# Reshaping a nanobody against L-rhamnose mutarotase

An exposed methionine on a helix of L-rhamnose mutarotase from Pseudoalteromonas rubra offered a flexible, oily surface for a binder to cover. The starting nanobody (VHH) gathered its CDR2 loop around this side chain. Every structure here was computed, and every effect on binding was judged from a model's assessment of the interface, not measured.

Target sequence: MNSEVGLKTYGFTIKLRNEAAKERYFQYHKSVWPEVHDALDDIGVRSVQIFFMDELTLFMHMETENDFVPYDSFAAAMGLHPRVQGWDDIMHMELLERWPENDSKTEWAVMNKIYHYDTRDVEIEGVDR

Starting nanobody: QVQLVESGGGLVRTGGSLRLSCAASGSLSDFLIFKWYRQAPGLQREWIATILSEDGVDYASSVEGRFTGSRENEETVYLYLNNLEPEDTAVYYCEVFDVDDGEVYWGQGTQVTVSS

Co-folded model of the target and the binder:
């Protein structure tokens, strides 16, 4: 079965709090806790890549099943294992910084996808952006 | 064996203040995350605060600005309850998550009653 057929893609961005937080963040991601990976799989996430260039700014690309809904699905993951909530607490309370426009939440900001091209999956999308 | 002891609850008038404490003991690791919850009769347990470190504290919007969490040391946290209202009447629970062993422990709770 070709699981790439019908997958959704997302871009997210967030800030690191400072250089020390960046070092810790990178270190944590050298050995992500198995329970975190299990939770991502459970909520329909199929791949995750996190990128850094400078400016204490991270970008995350994510491929998901069609029933994945940002924020709702992330919230559901927190209930799957105490270590998932523990991981999230560490990331968002000490290492990552909320976007100013979303004062009530410590969350990755969903980016607008302005272009999509995938030679493997064009007939399913049927839409040229 | 792990034990959590909450204390500091009591009866107080509207506008009053209390300090709750939670002390963890036993076979715990050095990496603990504390949370405060409360439960009023007939309602679901409500998250109040997460205390990760001295500076890493987060609050529910219903109590932000009135409640302050702080960490005394690796095994003891406080919750300062200020400007209390009758709606704050509940049993307050401490939860500790031991990050290294992946286990969650709960205290028995301490009663806070706010009178008019």
């Amino acid at each position: 079965m070709n699981s790439e057929v019908g997958l959704k893609t997302y871009g997210f961005t967030i800030k690191l709090r400072n250089e020390a937080a960046k070092e810790r963040y990178f270190q944590y991601h050298k050995s992500v806790w198995p329970e975190v990976h299990d939770a991502l799989d459970d909520i329909g996430v199929r791949s995750v890549q996190i990128f850094f260039m400078d400016e204490l700014t991270l970008f995350m690309h994510m491929e998901t099943e069609n029933d994945f809904v940002p924020y709702d699905s992330f919230a559901a993951a927190m209930g799957l294992h105490p270590r998932v909530q523990g991981w999230d607490d560490i990331m968002h309370m000490e290492l990552l910084e909320r976007w100013p426009e979303n004062d009530s939440k410590t969350e990755w900001a969903v980016m607008n996808k302005i272009y999509h091209y995938d030679t493997r999956d064009v007939e399913i999308e049927g839409v040229d952006r | 064996q792990v034990q959590l002891v909450e204390s500091g609850g009591g009866l107080v008038r509207t506008g009053g203040s209390l300090r709750l404490s939670c002390a963890a003991s036993g076979s715990l690791s050095d990496f603990l995350i504390f949370k405060w919850y409360r439960q009023a009769p007939g309602l679901q347990r409500e998250w109040i605060a997460t205390i990760l470190s001295e500076d890493g504290v987060d609050y529910a919007s219903s109590v932000e600005g009135r409640f302050t969490g702080s960490r005394e040391n690796e095994e003891t946290v406080y919750l300062y309850l200020n400007n209390l209202e009758p709606e704050d009447t509940a049993v307050y629970y401490c939860e500790v998550f031991d990050v290294d062993d992946g286990e969650v422990y709960w205290g028995q709770g301490t009663q806070v009653t706010v009178s008019s």

Numbering runs sequentially along each chain, without an antibody scheme. The methionine, target M93, lay against binder T50, L52 and D58. In CDR1, binder F31 met target I90 and binder K35 paired with target D89, while CDR3 covered the target's W33, P82, R83 and G86. Each mutant was made from, and compared with, the best design so far, called the working design.

## Mutant 1: K35P and L52P

Together, K35P in CDR1 and L52P in CDR2 were predicted to diminish binding sharply. K35 had formed a salt bridge with target D89, and L52 had nestled against target I90, M93 and E94. The mutant could not be placed reliably. Proline carries no charge and constrains the backbone, so lost contacts or a distorted fold could have been responsible.

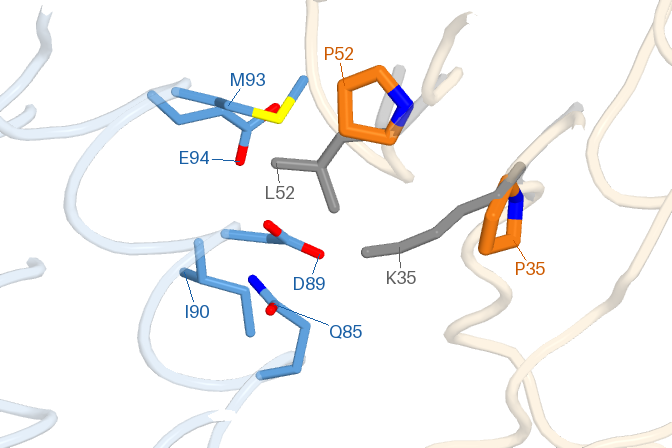
K35P and L52P overlaid on the earlier pose, with old side chains gray, new ones orange, and target residues, including D89, I90 and M93, blue. Dashes in these pictures mark polar contacts in a single prediction; the text counts only contacts that most of the models share.

## Mutant 2: T50N and F97A

Pairing T50N in CDR2 with F97A in CDR3 greatly diminished predicted binding. T50 had rested on target M93, and the F97 ring had spanned target P82, R83 and G86. Both replacements removed nonpolar surface, but without a dependable model of the complex, their effects could not be separated.

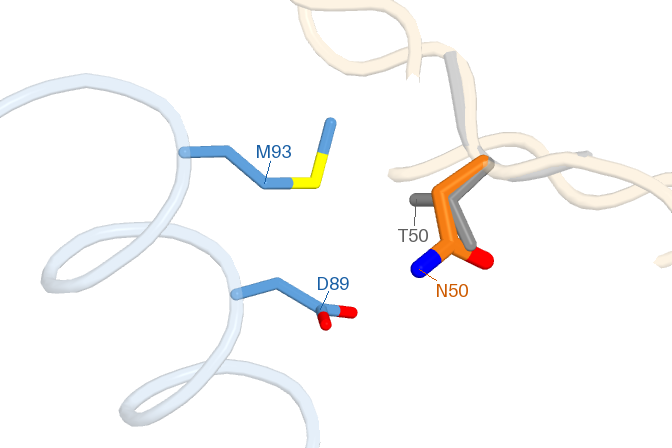
T50N superimposed on the earlier pose, beside target D89 and M93.

## Mutant 3: D58K

The CDR2 replacement D58K was predicted to diminish binding. The aspartate had touched target M93 and formed a salt bridge with target R98, whereas the lysine's position was uncertain. In this background, reversing the charge may have sacrificed an attraction without compensation.

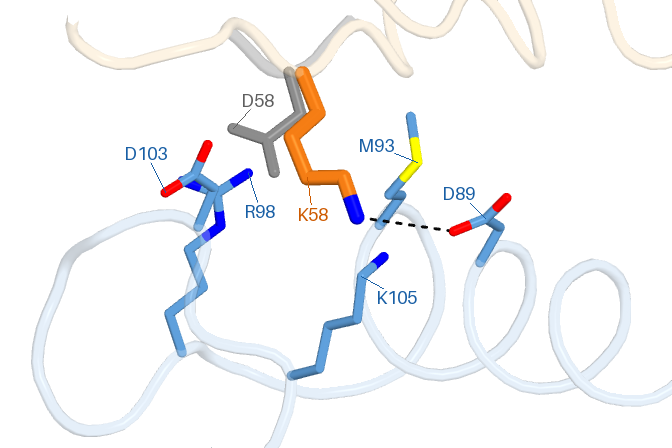
D58K with nearby target residues, including M93 and R98.

## Mutant 4: T50N and V99I

With T50N in CDR2 and V99I in CDR3, computed binding diminished steeply. T50 had contacted target M93, while V99 had leaned on target W33 and hydrogen-bonded through its backbone to target R83. No trustworthy arrangement emerged. T50N had now appeared in two unfavorable pairs, which cast suspicion on it without isolating it.

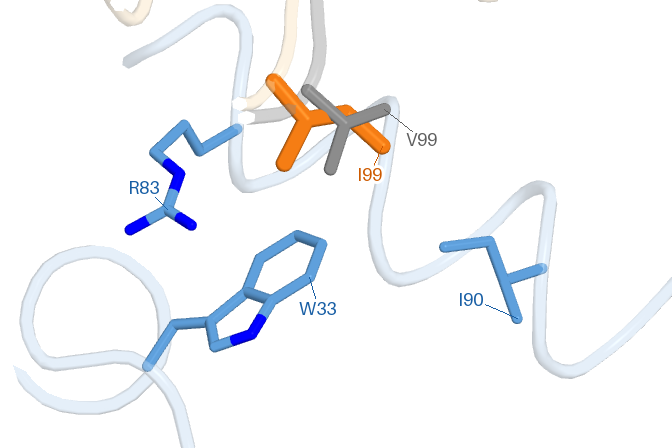
V99I laid onto the earlier pose, near target W33, R83 and I90.

## Mutant 5: L52S

On its own, L52S was predicted to diminish binding severely. The leucine had reached from CDR2 to target I90, M93 and E94, and with serine the nanobody had no clear placement. A small polar side chain probably could not cover this largely hydrophobic patch.

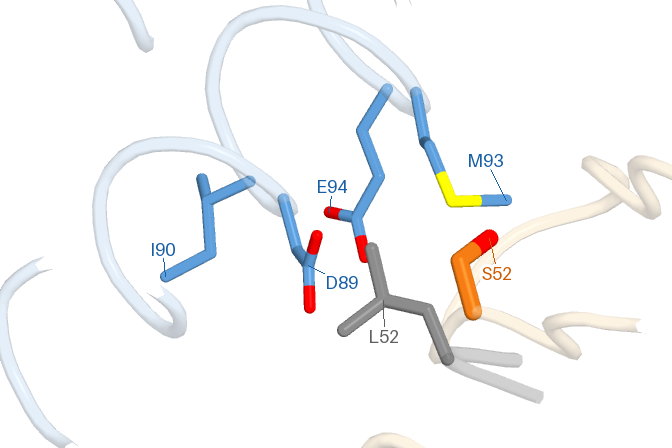
L52S facing target D89, I90, M93 and E94.

## Mutant 6: D58I

Introducing D58I into CDR2 diminished modelled binding. Isoleucine might in principle have suited target M93, but it could not keep the aspartate's salt bridge to target R98. Its own contacts were unresolved, and the starting sequence remained the working design.

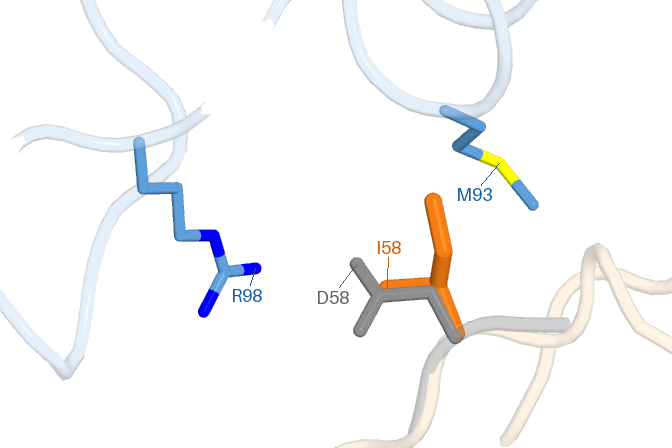
D58I overlaid on the earlier pose, with target M93 and R98.

## Mutant 7: G56I

G56I, in CDR2, was predicted to boost binding and entered the working design. Glycine had only grazed target M93, whereas isoleucine lay against both M93 and E94. Binder S53 lost its hydrogen bond to target E94, so the added nonpolar contact apparently outweighed that polar one.

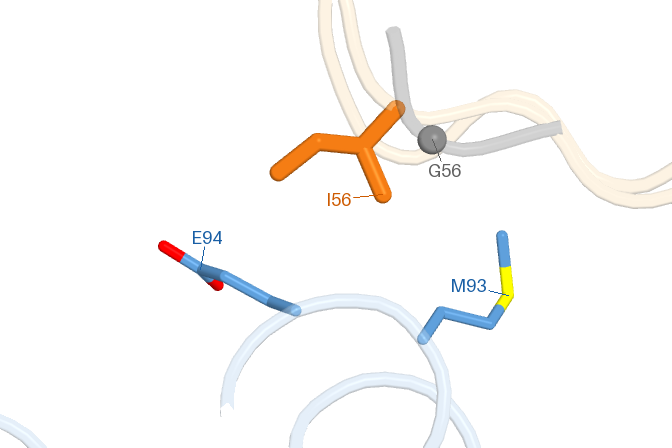
G56I alongside target M93 and E94.

## Mutant 8: L52Y

Predicted binding was greatly diminished by L52Y in CDR2. Leucine's fit against target I90, M93 and E94 gave way to an uncertain complex. Since serine had also fared poorly, the site seemed to favor a medium-sized aliphatic group over either a small polar one or a broad aromatic ring.

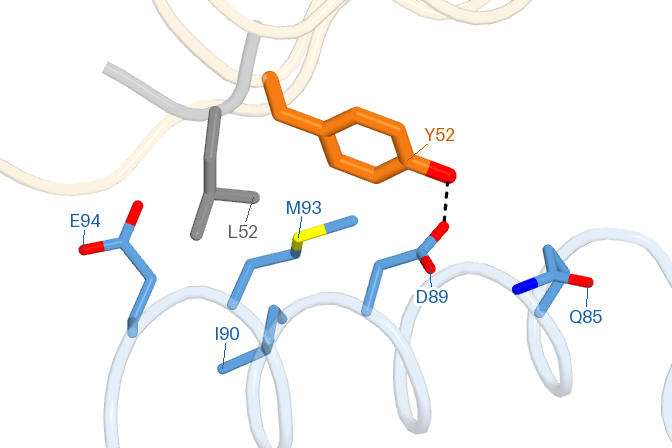
L52Y among target residues including D89, I90, M93 and E94.

## Mutant 9: F97N

The CDR3 replacement F97N boosted predicted binding and was carried forward. Phenylalanine had covered target P82, R83 and G86. Asparagine stayed against P82 and hydrogen-bonded to its backbone, while binder V99 gained contact with target G86. A proline's backbone carbonyl can accept a hydrogen bond from an amide, and removing the bulky ring may also have let the loop settle closer.

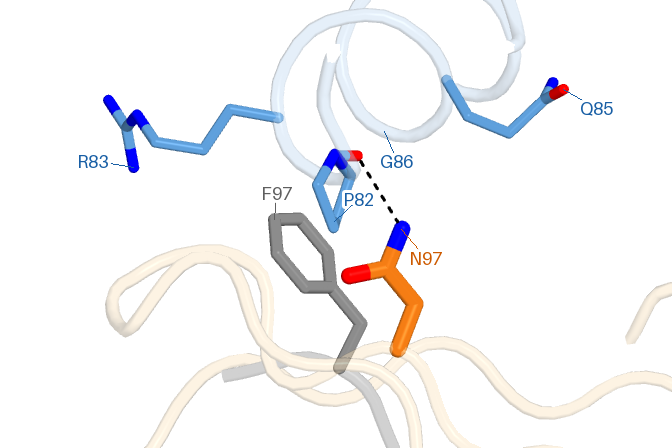
F97N next to target P82, R83, Q85 and G86.

## Mutant 10: Y59D and G102P

Combining Y59D in CDR2 with G102P in CDR3 was expected to diminish binding drastically. Y59 had made no consistent target contact, and G102 had merely brushed target H81, P82 and R83. Those contacts did not explain the loss, and the mutant's orientation was unclear. Altered loop shape was one possibility.

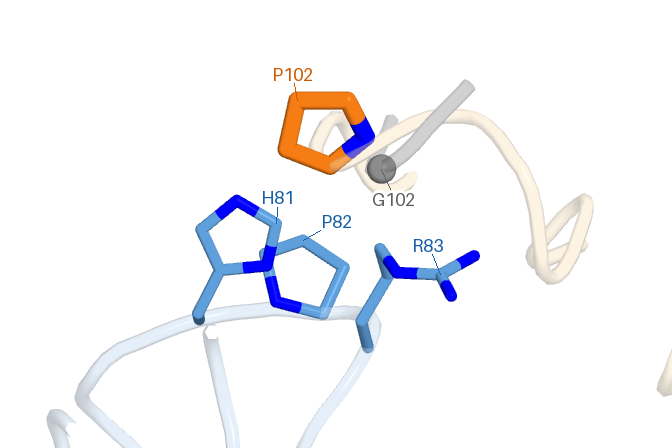
G102P superimposed on the earlier pose, by target H81, P82 and R83.

## Mutant 11: I33F

In CDR1, I33F was predicted to diminish binding by a wide margin. The binder's isoleucine had sat against target G86, where the absence of a side chain allows a close approach to the helix. Phenylalanine may have been too large for that space, although no reliable structure confirmed a clash.

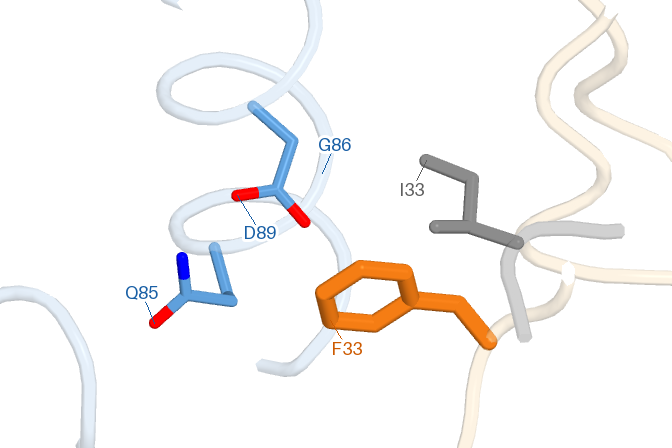
I33F opposite target Q85, G86 and D89.

## Mutant 12: Y59F and N97Q

Y59F in CDR2 and N97Q in CDR3 together strongly diminished computed binding. Y59 had lacked a steady target partner, but N97 had hydrogen-bonded to the backbone of target P82. Glutamine's extra methylene might have displaced the amide. With the complex unresolved, however, loss of the tyrosine hydroxyl could not be excluded as a cause.

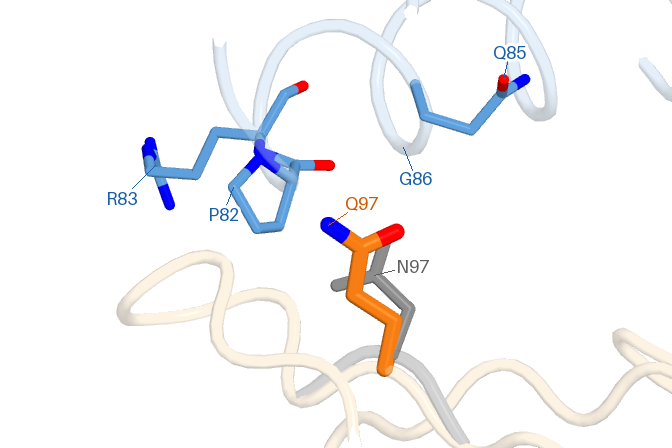
N97Q laid onto the earlier pose, with target P82, R83, Q85 and G86.

## Mutant 13: V99I and G102N

The CDR3 pair V99I and G102N was predicted to diminish binding markedly. I99 kept valine's contact with target W33 and its backbone hydrogen bond to target R83, but lost target G86. N102 hydrogen-bonded to target H81 and pressed against R83, both of which glycine had only skimmed. These contacts did not account for so large a decline, a reminder that an added hydrogen bond need not mean a better interface.

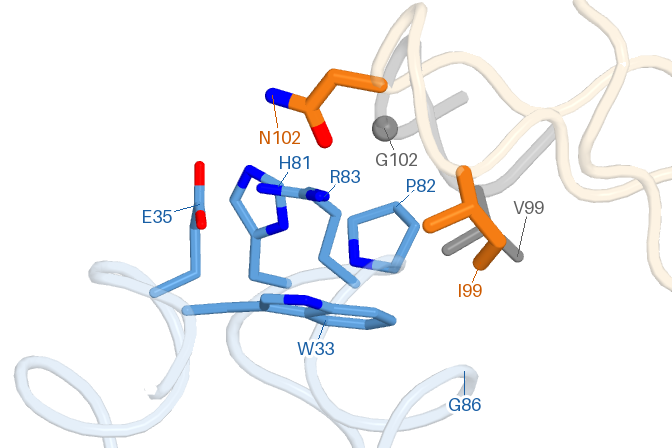
V99I and G102N with target residues including W33, H81, R83 and G86.

## Mutant 14: V57T and E103V

A boost in binding was predicted for V57T in CDR2 with E103V in CDR3, and both joined the working design. Before and after, binder position 57 made only glancing contact with target M93, as did position 103 with target P82. The contacts left the gain unexplained, and neither replacement could be credited alone.

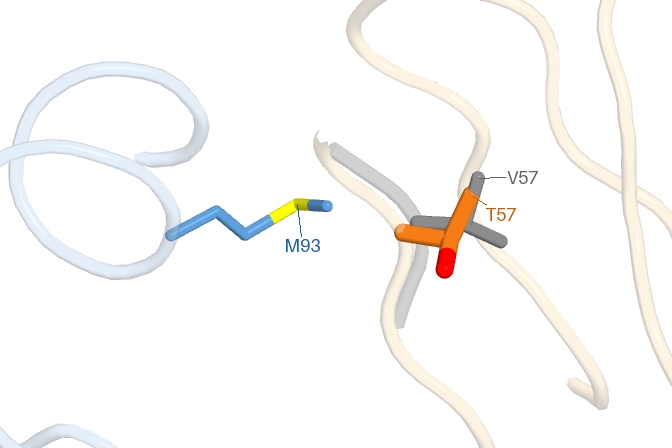
V57T near target M93.

## Mutant 15: D58E and V99F

When D58E in CDR2 accompanied V99F in CDR3, modelled binding diminished sharply. D58 had engaged target M93 and R98, and V99 had met target W33, R83 and G86. The new contacts could not be established. Glutamate preserved the charge, but both side chains grew, making crowding at either position plausible.

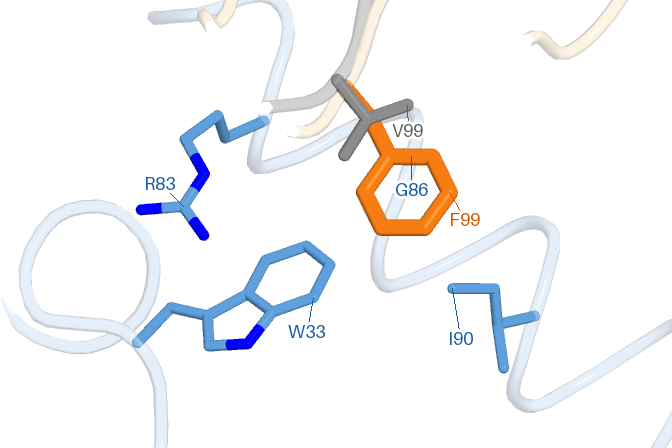
V99F amid target W33, R83, G86 and I90.

## Mutant 16: F31L and D58K

F31L in CDR1 plus D58K in CDR2 was predicted to boost binding, and both were kept. F31 had rested against target I90, whereas leucine only lightly met I90 and target W33. K58 retained contact with target M93 but gave up the salt bridge to R98. Binder I33 regained a contact with target G86 that had lapsed along the way.

D58K alone had been unfavorable in the starting design, so its effect may have depended on F31L or on the replacements adopted since. Alternatively, F31L may have outweighed a continuing cost.

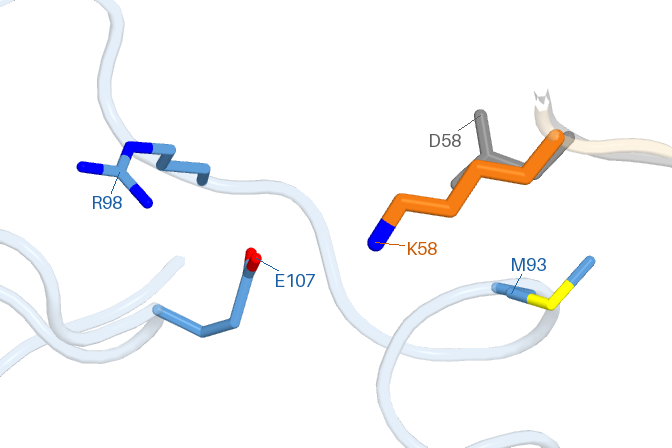
D58K with target M93, R98 and E107.

## The final design and what the target favored

Mutant 16 was the best design overall. Its replacements, F31L, G56I, V57T, D58K, F97N and E103V, were together predicted to boost binding greatly over the start, and its interface was modelled with confidence.

Final nanobody: QVQLVESGGGLVRTGGSLRLSCAASGSLSDLLIFKWYRQAPGLQREWIATILSEDITKYASSVEGRFTGSRENEETVYLYLNNLEPEDTAVYYCEVNDVDDGVVYWGQGTQVTVSS

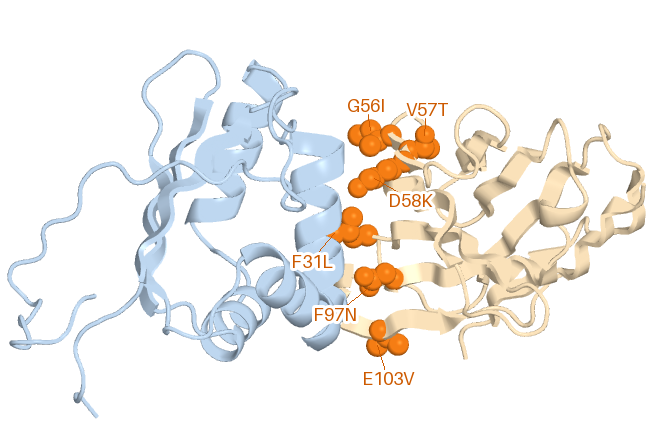
The whole final complex, with the target pale blue, the binder pale orange and side chains that differ from the start as orange spheres.

The predictions favored aliphatic cover around target M93, supplied by binder L52 and I56, with T50 and K58 alongside. Near target P82, they preferred the short amide of binder N97, able to bond to the backbone, over an aromatic ring. They also favored compact side chains facing target G86: binder I33 and, less certainly, V99, which also engaged target W33 and R83. Binder K35 kept its salt bridge to target D89 and binder V104 stayed against target P82, though neither was tested alone. The salt bridge to target R98 was dispensable in the final context.

The clearest things to avoid were serine or tyrosine at binder position 52 and phenylalanine at 33. Introduced prolines, asparagine at 50, alanine or glutamine at 97 and larger residues at 99 were also disfavored, but only in paired replacements, which left their individual effects uncertain.